# An antibody Fv on the helical face of a RelE/ParE family toxin

## The covered surface

The surface covered by this binder was mostly helical, with nonpolar side chains (Leu27, Leu35, Ile36, Tyr39, Leu42, Leu46) set among many acidic ones (Glu16, Glu20, Asp23, Glu24, Asp40, Glu43, Glu47). At one edge lay a strand with Ile9, Glu10 and Ile11, next to a loop of Asn6, Met7 and Leu8; at another lay Asn31, Asn32 and Lys33. The target was a type II toxin-antitoxin system toxin of the RelE/ParE family from Chryseobacterium, and the sequence may be one domain of it.

Target sequence: MKSAVNMLIEITEKAEQDLEKIDEYLLNRWNNKVLINFYDQLESVLENIASGKIVYQSFENSDYSKVLISKHNTLVYHKSLEKITILRIINNFQSEEKKKL

The binder was an antibody Fv. Its residues carry the prefix H: (heavy chain) or L: (light chain) and are numbered sequentially along each chain, not by an antibody scheme; target residues have no prefix.

Starting design: VH: QVQLVQSGAEVKKPGASVKVSCKASGYTNFRYVISWVRQAPGQGIEWMGWIDLKSGDTNYAQKVQGRVTMTTDRSTSTAYMDLRSLRSDDTAVYYCARDFAPHPDVIAYFLRLRVWGQGTTVTVSS VL: DVVMTQSPLSLPVTLGQPASISCRSSQSLLDSDGLTFLNWFQQRPGQSPRRLIYKASSRASGVPDRFSGSGSGTDFTLKISRVEAEDVGFYYCMQNLQLPLTFGGGTKVEIK

Folding the sequences together gives this model.
Amino acid sequence: MKSAVNMLIEITEKAEQDLEKIDEYLLNRWNNKVLINFYDQLESVLENIASGKIVYQSFENSDYSKVLISKHNTLVYHKSLEKITILRIINNFQSEEKKKL
Amino acid sequence: QVQLVQSGAEVKKPGASVKVSCKASGYTNFRYVISWVRQAPGQGIEWMGWIDLKSGDTNYAQKVQGRVTMTTDRSTSTAYMDLRSLRSDDTAVYYCARDFAPHPDVIAYFLRLRVWGQGTTVTVSS
Amino acid sequence: DVVMTQSPLSLPVTLGQPASISCRSSQSLLDSDGLTFLNWFQQRPGQSPRRLIYKASSRASGVPDRFSGSGSGTDFTLKISRVEAEDVGFYYCMQNLQLPLTFGGGTKVEIK
């Protein structure tokens, strides 16, 4: 069995701001369970990307990819040979302007 | 997958200090927290504290408060645990463990010790 | 601090048969949102621990489905439905409801 590939995970400033807004929204409007489940789903998605076993959709016909974290959020990322860059974590129900890179 | 690689075994005399390193392959500026735990021979596992790799914030277990300092070097993706004034009952295998812990107010809920280092044996003997 | 108590201390098992390990906490690990902050770890001989179960019953990635966790409140069980040779080692429960994180004393599983 092959060992797991080491993948560097980076996050852009814009994606970090996306997470901060998600954190505040989930803690203030929901509860700890919803927050914990969101991060469990995010970690699962990142593991799937790092494994290389799943091919996800192109984001707006770019070199970037997208994948659902949940029905409410989409991860936009770039994967190179050794690195995953999280570009955005968008709310699926926001306006198209807010979903831009 | 991400791996944590720790420094090698140490033999120390009582009163000395030890500094254990934990290098995270795949470490980035992402919101990771490193816990340090230890496992003495014939005893259970004891949590020593955590460090937030982004902010440098720490929280130490009361039993080691005052004797432990946890630090990071972001340029090398390395966390350190420095334990001072060593006693014979500090003899243990020391582990680092990493979690993704996004919010400091509820950090315990995210400390599940998802990924572990290989362990560093520290022996304190006269 | 939350005290975690495991039983048995030693569990000799027959290959292919089920095994069951108990863990009890000194206070409820169930929070107001219905989550249970109980984890199980496996430590094979000569290796570091690895996470098997989190949230009392959720299997960690890569953990075979013969491992299952159950329980809530203060009483928890790890089950191995059909013990395999590679399941030999120590098993620990851990609570992460509050700091400090605290572990059970461990259960040694060995093939008889």

Structures and binding effects alike are computational inferences here, not observations.

In the starting model, CDR-H1 faced the strand, CDR-H3 crossed the helices, and the light chain covered the Asn31 to Asp40 side. This design was the first running best.

## CDR-H1, CDR-H3 and the light-chain loop

Step 1 combined H:Phe30Leu in CDR-H1 with L:Asp33Tyr + L:Phe37Asp in CDR-L1. Predicted affinity fell sharply, and the running best stayed as it was. In that design H:Phe30 had rested against Ile11 and Ile86, L:Phe37 against Ile36, and L:Asp33 against Asn31 while its side chain hydrogen-bonded to the backbone of Asn32. The model could not place the three new side chains reliably, so the contacts do not explain the drop or show which replacement caused it.

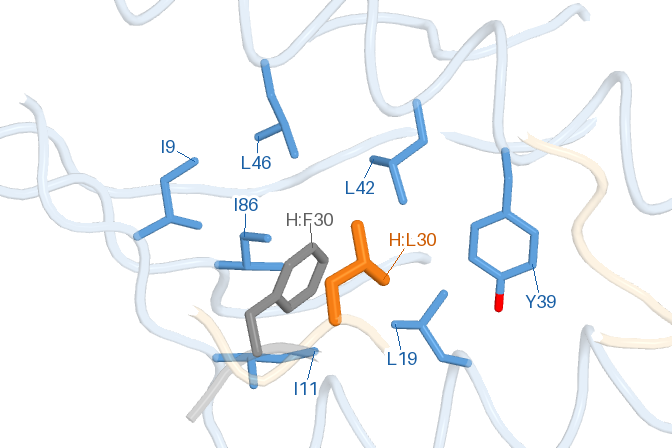
H:Phe30Leu near Ile9, Ile11 and Ile86, laid onto the earlier pose, with the old side chain gray, the new one orange and target residues blue. Throughout, dashed lines are the polar contacts of just the one model drawn; the text goes by what most predictions agree on, which may be fewer bonds.

Step 2 made one replacement, H:Phe110Tyr, in CDR-H3. Predicted affinity fell, and the design was not carried forward. H:Phe110 had lain against Leu35, Ile36 and Tyr39; H:Tyr110 kept only Ile36. A new backbone-to-backbone hydrogen bond between H:Gly26 and Ile9 did not make up for this. The likely reason is that tyrosine's added hydroxyl is polar and suited this largely nonpolar patch less well.

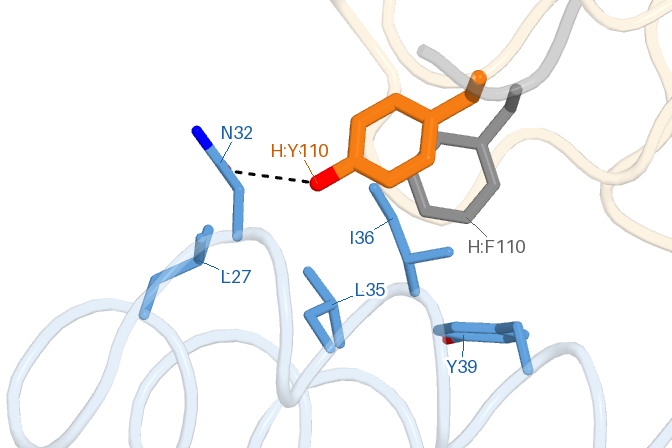
H:Phe110Tyr beside Leu35, Ile36 and Tyr39.

Step 3 joined H:Pro102Tyr in CDR-H3, L:Asp33Gly in CDR-L1 and L:Tyr54Val in the light-chain framework. Predicted affinity fell again, leaving the running best in place. H:Pro102 had packed against Tyr39, whereas H:Tyr102 only grazed Asp23. L:Gly33 lost both the contact with Asn31 and the hydrogen bond to the backbone of Asn32, as expected of a residue with no side chain, and L:Val54 lost a slight contact with Asp40. H:Arg31 gained a salt bridge with Glu16. The shares of the three replacements cannot be separated.

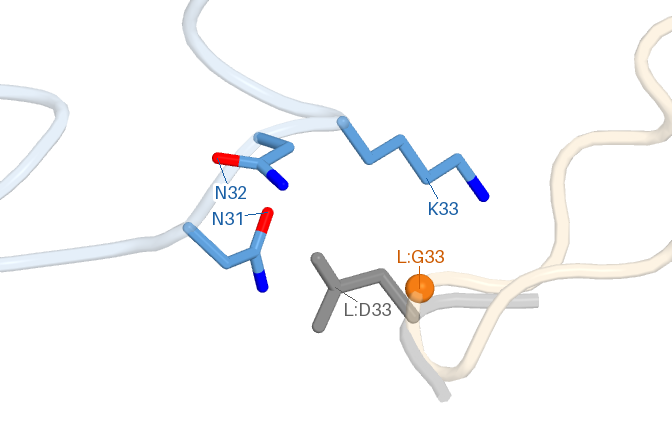
L:Asp33Gly beside Asn31, Asn32 and Lys33.

Step 4 tried H:Tyr27Met in CDR-H1, H:Lys54Tyr in CDR-H2 and L:Leu35Val in CDR-L1. Predicted affinity was essentially unchanged, and the running best was kept. H:Met27, like H:Tyr27, touched Leu8 only lightly. L:Val35 still lay against Lys33 and Ile36, plausibly because valine is also nonpolar. H:Tyr54 gave up the lysine's salt bridge with Glu16, yet the combination showed no net cost.

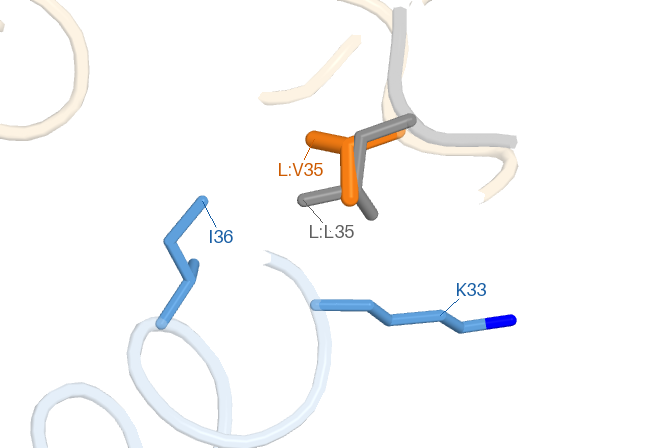
L:Leu35Val beside Lys33 and Ile36.

Step 5 paired H:Arg31Met in CDR-H1 with H:Tyr109Gly + H:Phe110Met in CDR-H3. Predicted affinity fell, so this version was set aside. H:Met110 retained Leu35, Ile36 and Tyr39. H:Met31 exchanged a salt bridge with Asp23 for contact with Leu19, and H:Gly109 lost Asn32 and kept only a trace of Ile36. Elsewhere, H:Phe100 reached Leu42 and H:His103 hydrogen-bonded to Asp23. Losing the arginine's positive charge beside an acidic residue may have contributed, but the step did not isolate it.

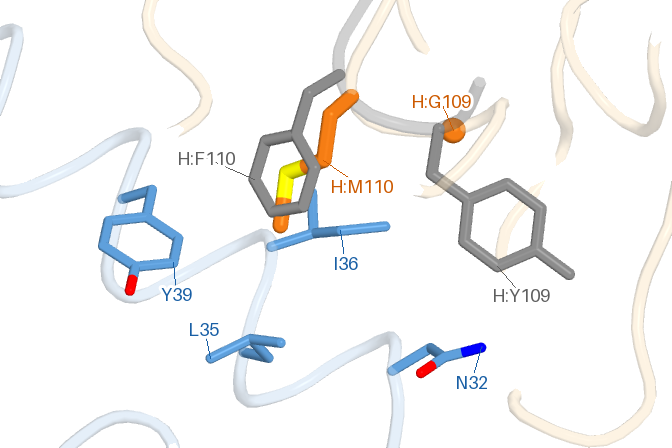
H:Phe110Met and H:Tyr109Gly near Asn32, Leu35, Ile36 and Tyr39.

## The tryptophan site and the strand edge

Step 6 brought together H:Thr28Lys in CDR-H1 and H:Phe100Trp + H:Tyr109Leu in CDR-H3. Predicted affinity rose, and all three replacements were carried forward in a new running best. H:Lys28 formed backbone-to-backbone hydrogen bonds with Ile9 and Ile11 and lay against Glu10, where the threonine had made only light contacts. H:Trp100 rested on Tyr39, Leu42 and Leu46, where the phenylalanine had met Glu43. H:Leu109 kept Asn32 but lost Ile36. Nearby, H:Gly26 bonded backbone to backbone with Ile9, and H:Phe30 reached Ile9 and Glu10. A positive lysine beside Glu10 is a plausible contributor, though the gain belongs to the set.

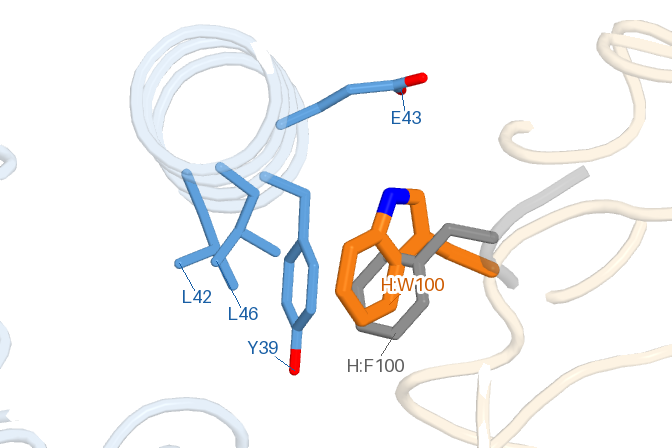
H:Phe100Trp among Tyr39, Leu42, Glu43 and Leu46.

Step 7 returned to H:Phe110Tyr, now as the only replacement on the improved design. Predicted affinity fell, and phenylalanine was retained. H:Tyr110 kept Leu35 and Ile36 but lost Tyr39, a smaller loss of contact than in step 2. The same inference holds: the extra polar group probably fitted poorly among mainly nonpolar neighbors.

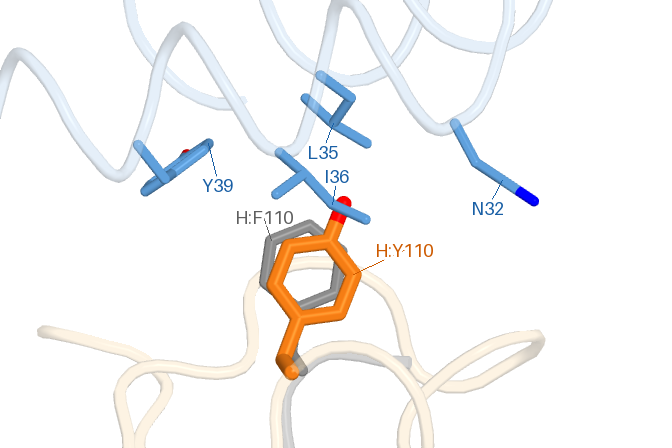
H:Phe110Tyr on the improved design, beside Leu35, Ile36 and Tyr39.

Step 8 combined H:Gly26Leu in CDR-H1 with H:Pro104Thr + H:Arg112Gln in CDR-H3. Predicted affinity rose, and the three replacements joined the running best. H:Leu26 kept the glycine's backbone-to-backbone bond with Ile9 and added contact with Asn6. H:Thr104 came lightly near Leu27 and Asn32, while H:Gln112 gave up the arginine's salt bridge with Asp40 for faint contacts there and at Ile36. H:Arg98 gained a salt bridge with Glu43, and H:His103 moved from Leu27 to Glu20, with its backbone hydrogen-bonded to Asp23. H:Arg114 no longer lay against Glu43. Leucine may have helped simply by supplying a side chain where glycine had none, but its share was not isolated.

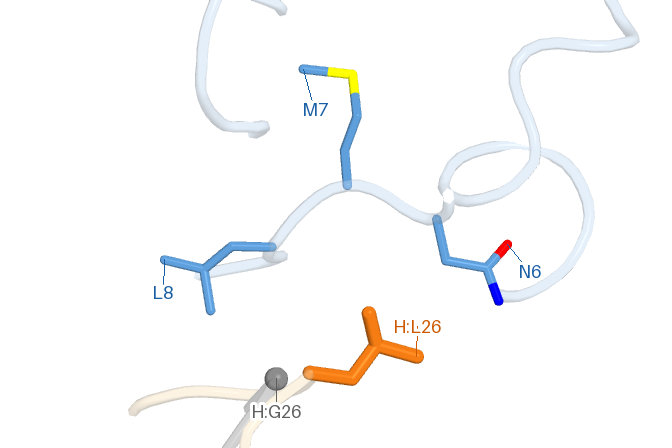
H:Gly26Leu beside Asn6, Met7 and Leu8.

Step 9 joined H:Tyr32Leu in CDR-H1 to H:His103Asn + H:Phe110Tyr in CDR-H3. Predicted affinity hardly moved, and the running best was unchanged. Position 32 had no lasting target contact before or after. H:Asn103 lost the histidine's contacts with Glu20 and Asp23 and only brushed Leu27. This time H:Tyr110 hydrogen-bonded to Asn32 and also touched Leu35, Ile36 and Tyr39, so its polar group had a partner, which may have offset losses elsewhere. The whole pose shifted: H:Leu26 left Asn6 and H:Tyr27 left Ile9 and Leu46, while H:Gln1, H:Val2 and H:Ser25 gained contacts with Met7, Ile9 and Leu8.

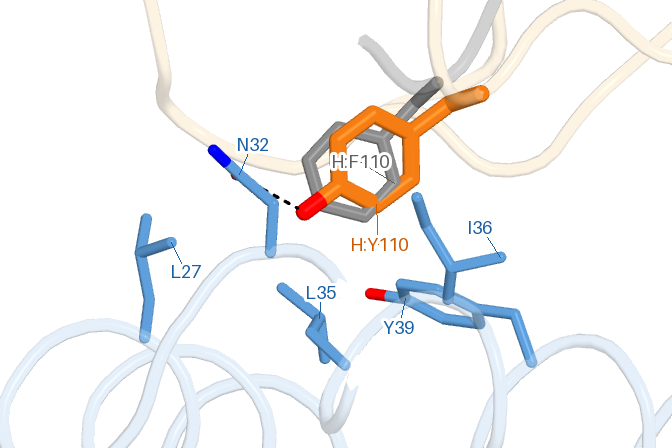
H:Phe110Tyr near Leu27, Asn32, Leu35, Ile36 and Tyr39.

Step 10 made the single replacement H:Trp100Phe. Predicted affinity stayed about level, and tryptophan remained in the running best. H:Phe100 still covered Tyr39, Glu43 and Leu46; it lost the tryptophan's hydrogen bond to Glu43, which a phenylalanine side chain cannot form. H:His103 also lost its contacts with Glu20 and Asp23, while H:Pro102, H:Leu109 and H:Arg114 gained Asp23, Ile36 and Glu43. By inference, a large aromatic side chain mattered more here than that one hydrogen bond.

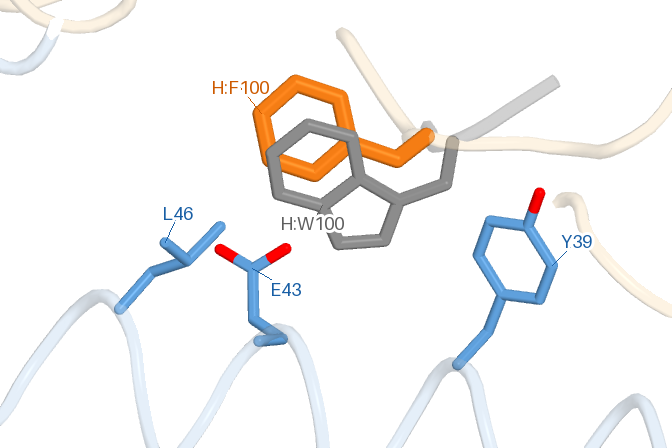
H:Trp100Phe beside Tyr39, Glu43 and Leu46.

## CDR-H1 and the charged flank

Step 11 put together H:Tyr27Gln in CDR-H1 and H:Arg98Asn + H:Thr104Met in CDR-H3. Predicted affinity fell steeply, and none of the three was kept. H:Tyr27 had lain against Ile9 and Leu46; H:Gln27 made only light contacts around Ile9. H:Asn98 lost the salt bridge with Glu43, as a neutral side chain must. H:Met104 did settle against Leu27. The pose shifted, costing H:Leu26 its contacts with Asn6 and Ile9 and H:Lys28 its bond with Ile9, despite new contacts from H:Gln3, H:Leu109 and H:Arg114. No single replacement can be blamed.

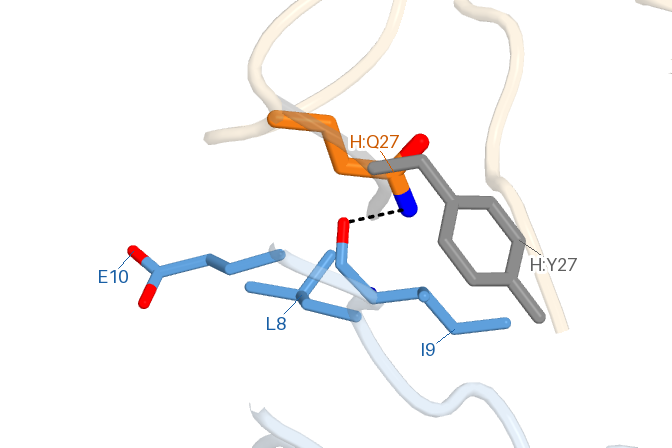
H:Tyr27Gln near Leu8, Ile9 and Glu10, with the old binder laid onto the new pose.

Step 12 tested H:Thr104Val in CDR-H3 with L:Asp33Asn + L:Leu35Val in CDR-L1. Predicted affinity was nearly the same, and the running best stood. H:Val104 gained Leu27. L:Asn33 still met Asn31, and L:Val35 kept Lys33 but lost Ile36. The replacements were close in size to the originals, which may be why the set was tolerated.

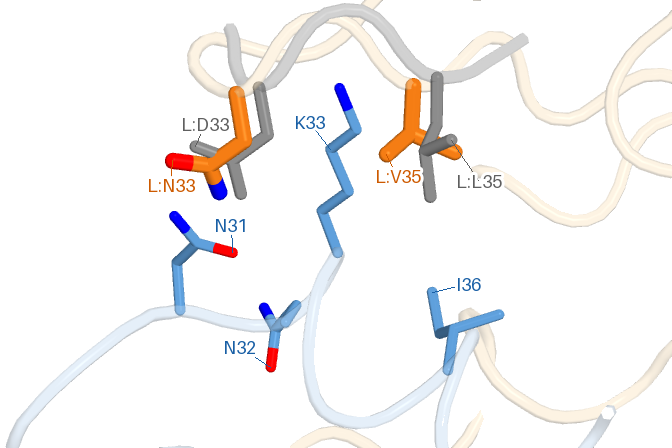
L:Asp33Asn and L:Leu35Val near Asn31, Asn32, Lys33 and Ile36.

Step 13 changed only CDR-H1, with H:Phe30Tyr. Predicted affinity fell, and phenylalanine stayed. H:Phe30 had nestled among Ile9, Glu10, Ile11 and Leu46; H:Tyr30 lay against Glu16 instead. In the shifted pose, H:Leu26 lost Asn6 and Ile9 and H:Tyr27 lost Ile9, while H:Gln1, H:Val2 and H:Arg31 gained Met7, Ile9 and Leu19. The added hydroxyl was probably less welcome among these nonpolar residues.

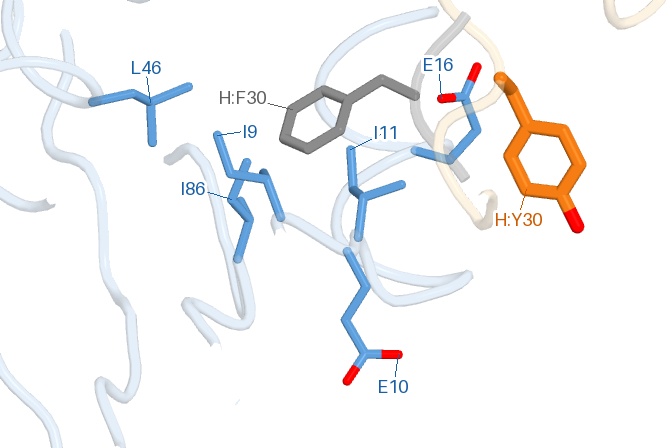
H:Phe30Tyr near Ile9, Glu10, Ile11, Glu16 and Leu46.

Step 14 combined H:Leu26Ile in CDR-H1 with H:Arg98Leu + H:Arg114Asn, which flank CDR-H3. Predicted affinity fell severely, and the running best was retained. H:Ile26 touched Ile9 but lost Asn6 and the backbone bond. H:Leu98 lost the salt bridge with Glu43. H:Asn114 exchanged a salt bridge with Asp40 for hydrogen bonds to Glu43 and Glu47. A new salt bridge from H:Lys54 to Glu20 did not compensate. Removing two positive charges from an acidic surface is a reasonable explanation, though the isoleucine came with them.

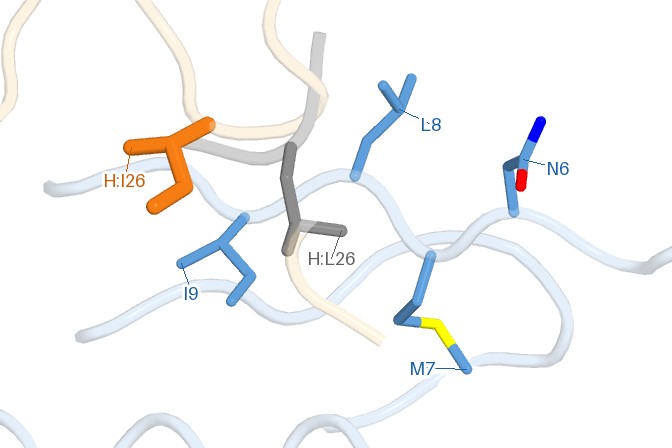
H:Leu26Ile near Asn6, Met7, Leu8 and Ile9.

Step 15 made one light-chain replacement, L:Phe37Ser. Predicted affinity barely changed, and phenylalanine was kept. Serine, smaller and polar, lost the contact with Ile36. H:Arg31 gained Glu16, H:Arg114 a salt bridge with Glu43, and L:Tyr54 a hydrogen bond to Asp40; these may have balanced the loss.

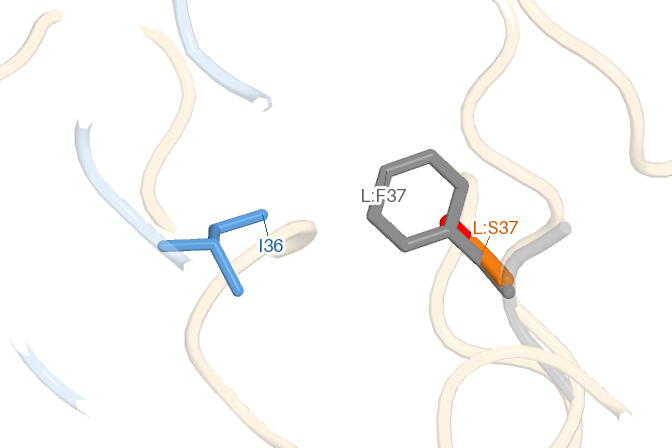
L:Phe37Ser beside Ile36.

## The middle of CDR-H3

Step 16 introduced H:Pro102Glu alone. Predicted affinity dropped heavily, and proline remained. It had rested against Leu35 and Tyr39; H:Glu102 moved to Leu27 and sat close to Asp23. Repulsion between two negative charges is the likely cause. The pose also shifted, with H:Leu26 and H:Tyr27 losing contacts with Asn6, Ile9 and Leu46 as H:Gln1 and H:Val2 picked up others along the strand edge.

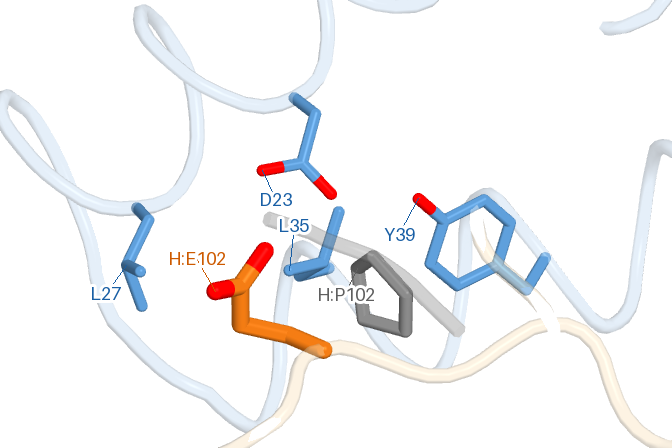
H:Pro102Glu near Asp23, Leu27, Leu35 and Tyr39.

Step 17 placed a different residue at the same site, H:Pro102Ser. Predicted affinity rose, and serine entered the running best. It gave up the proline's contacts with Leu35 and Tyr39 but hydrogen-bonded to Asp23. The backbone of H:Ala101 hydrogen-bonded to Tyr39, and H:His103 reached Glu24. A small, neutral, polar side chain probably suited the place beside Asp23.

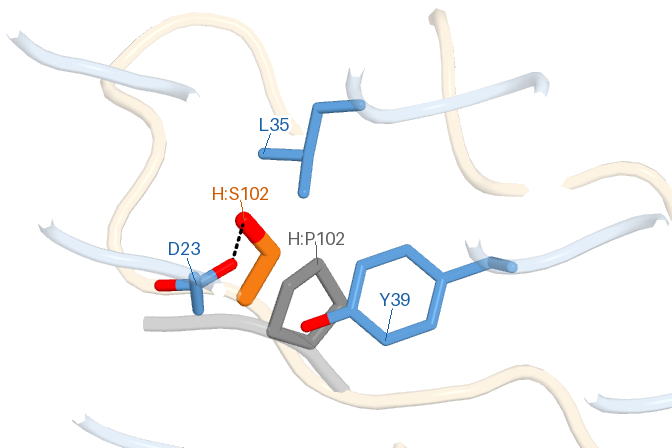
H:Pro102Ser near Asp23, Leu35 and Tyr39.

Step 18 combined H:Phe30Tyr in CDR-H1 with H:Ser102Phe + H:Thr104Tyr in CDR-H3. Predicted affinity fell sharply, and the running best held. H:Tyr30 kept only Ile11 of its earlier neighbors. H:Phe102 lay against Asp23 and Tyr39 but, lacking a polar group, lost the serine's hydrogen bond. H:Tyr104 made no lasting contact, and H:Leu26 lost both Asn6 and Ile9. The combination hides each share, although H:Phe30Tyr had already been unfavorable alone.

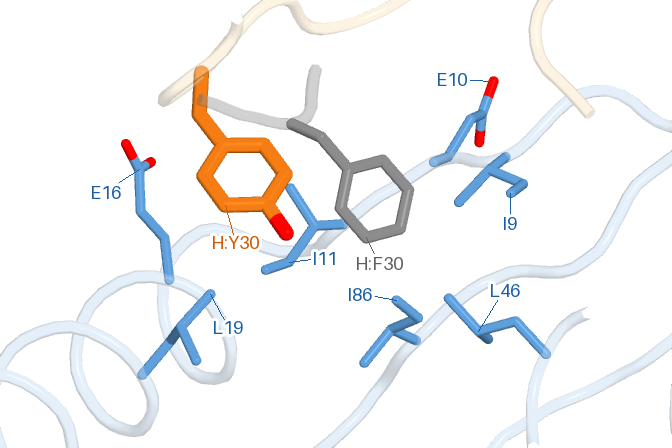
H:Phe30Tyr near Ile9, Glu10, Ile11, Glu16 and Leu46.

## The final design

The overall best was the design from step 17, with H:Gly26Leu, H:Thr28Lys, H:Phe100Trp, H:Pro102Ser, H:Pro104Thr, H:Tyr109Leu and H:Arg112Gln. Its light chain was unchanged. Its predicted affinity was far above that of the starting design, and its modelled interface was confident.

Final design: VH: QVQLVQSGAEVKKPGASVKVSCKASLYKNFRYVISWVRQAPGQGIEWMGWIDLKSGDTNYAQKVQGRVTMTTDRSTSTAYMDLRSLRSDDTAVYYCARDWASHTDVIALFLQLRVWGQGTTVTVSS VL: DVVMTQSPLSLPVTLGQPASISCRSSQSLLDSDGLTFLNWFQQRPGQSPRRLIYKASSRASGVPDRFSGSGSGTDFTLKISRVEAEDVGFYYCMQNLQLPLTFGGGTKVEIK

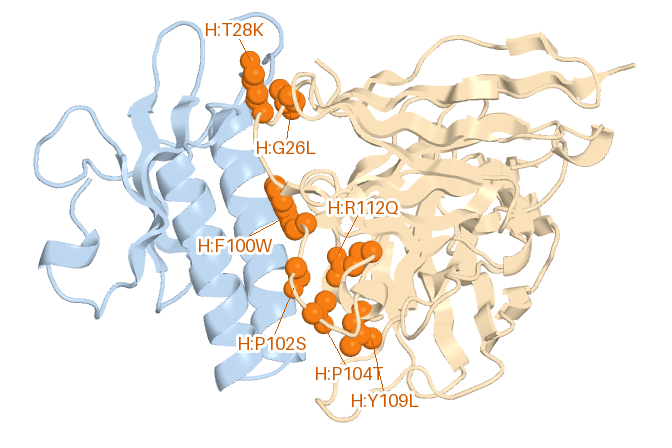
The whole final complex, with the target pale blue, the binder pale orange and the side chains that differ from the start as orange spheres.

## What this target wants from a binder

At the strand edge, the predictions favor phenylalanine at H:30, since tyrosine was unfavorable there even alone. Leucine at H:26 and lysine at H:28 came in with gains, but always in company. Keeping tyrosine at H:27 looks prudent, because glutamine appeared in a steep loss, though methionine was tolerated in a neutral set.

Over the nonpolar helix surface, the predictions favor phenylalanine at H:110. Tyrosine lowered predicted affinity twice on its own and was neutral only within a combination. H:100 wants a large aromatic, with tryptophan and phenylalanine nearly equal in the later design.

Beside Asp23, H:102 favors serine over proline, and glutamate should be avoided. The bulky aromatics tried there appeared only in losing combinations.

Against the acidic residues, arginines at H:98 and H:114 look worth keeping, although their losses were never tested singly. Not every positive charge was needed: glutamine at H:112 came in with a gain, and tyrosine at H:54 was neutral in a set on the starting design.

The light chain appears more forgiving. L:35 accepted valine in two neutral sets, and L:37 accepted serine alone. Asparagine at L:33 was tolerated in a set, while glycine and tyrosine there appeared only in losing ones.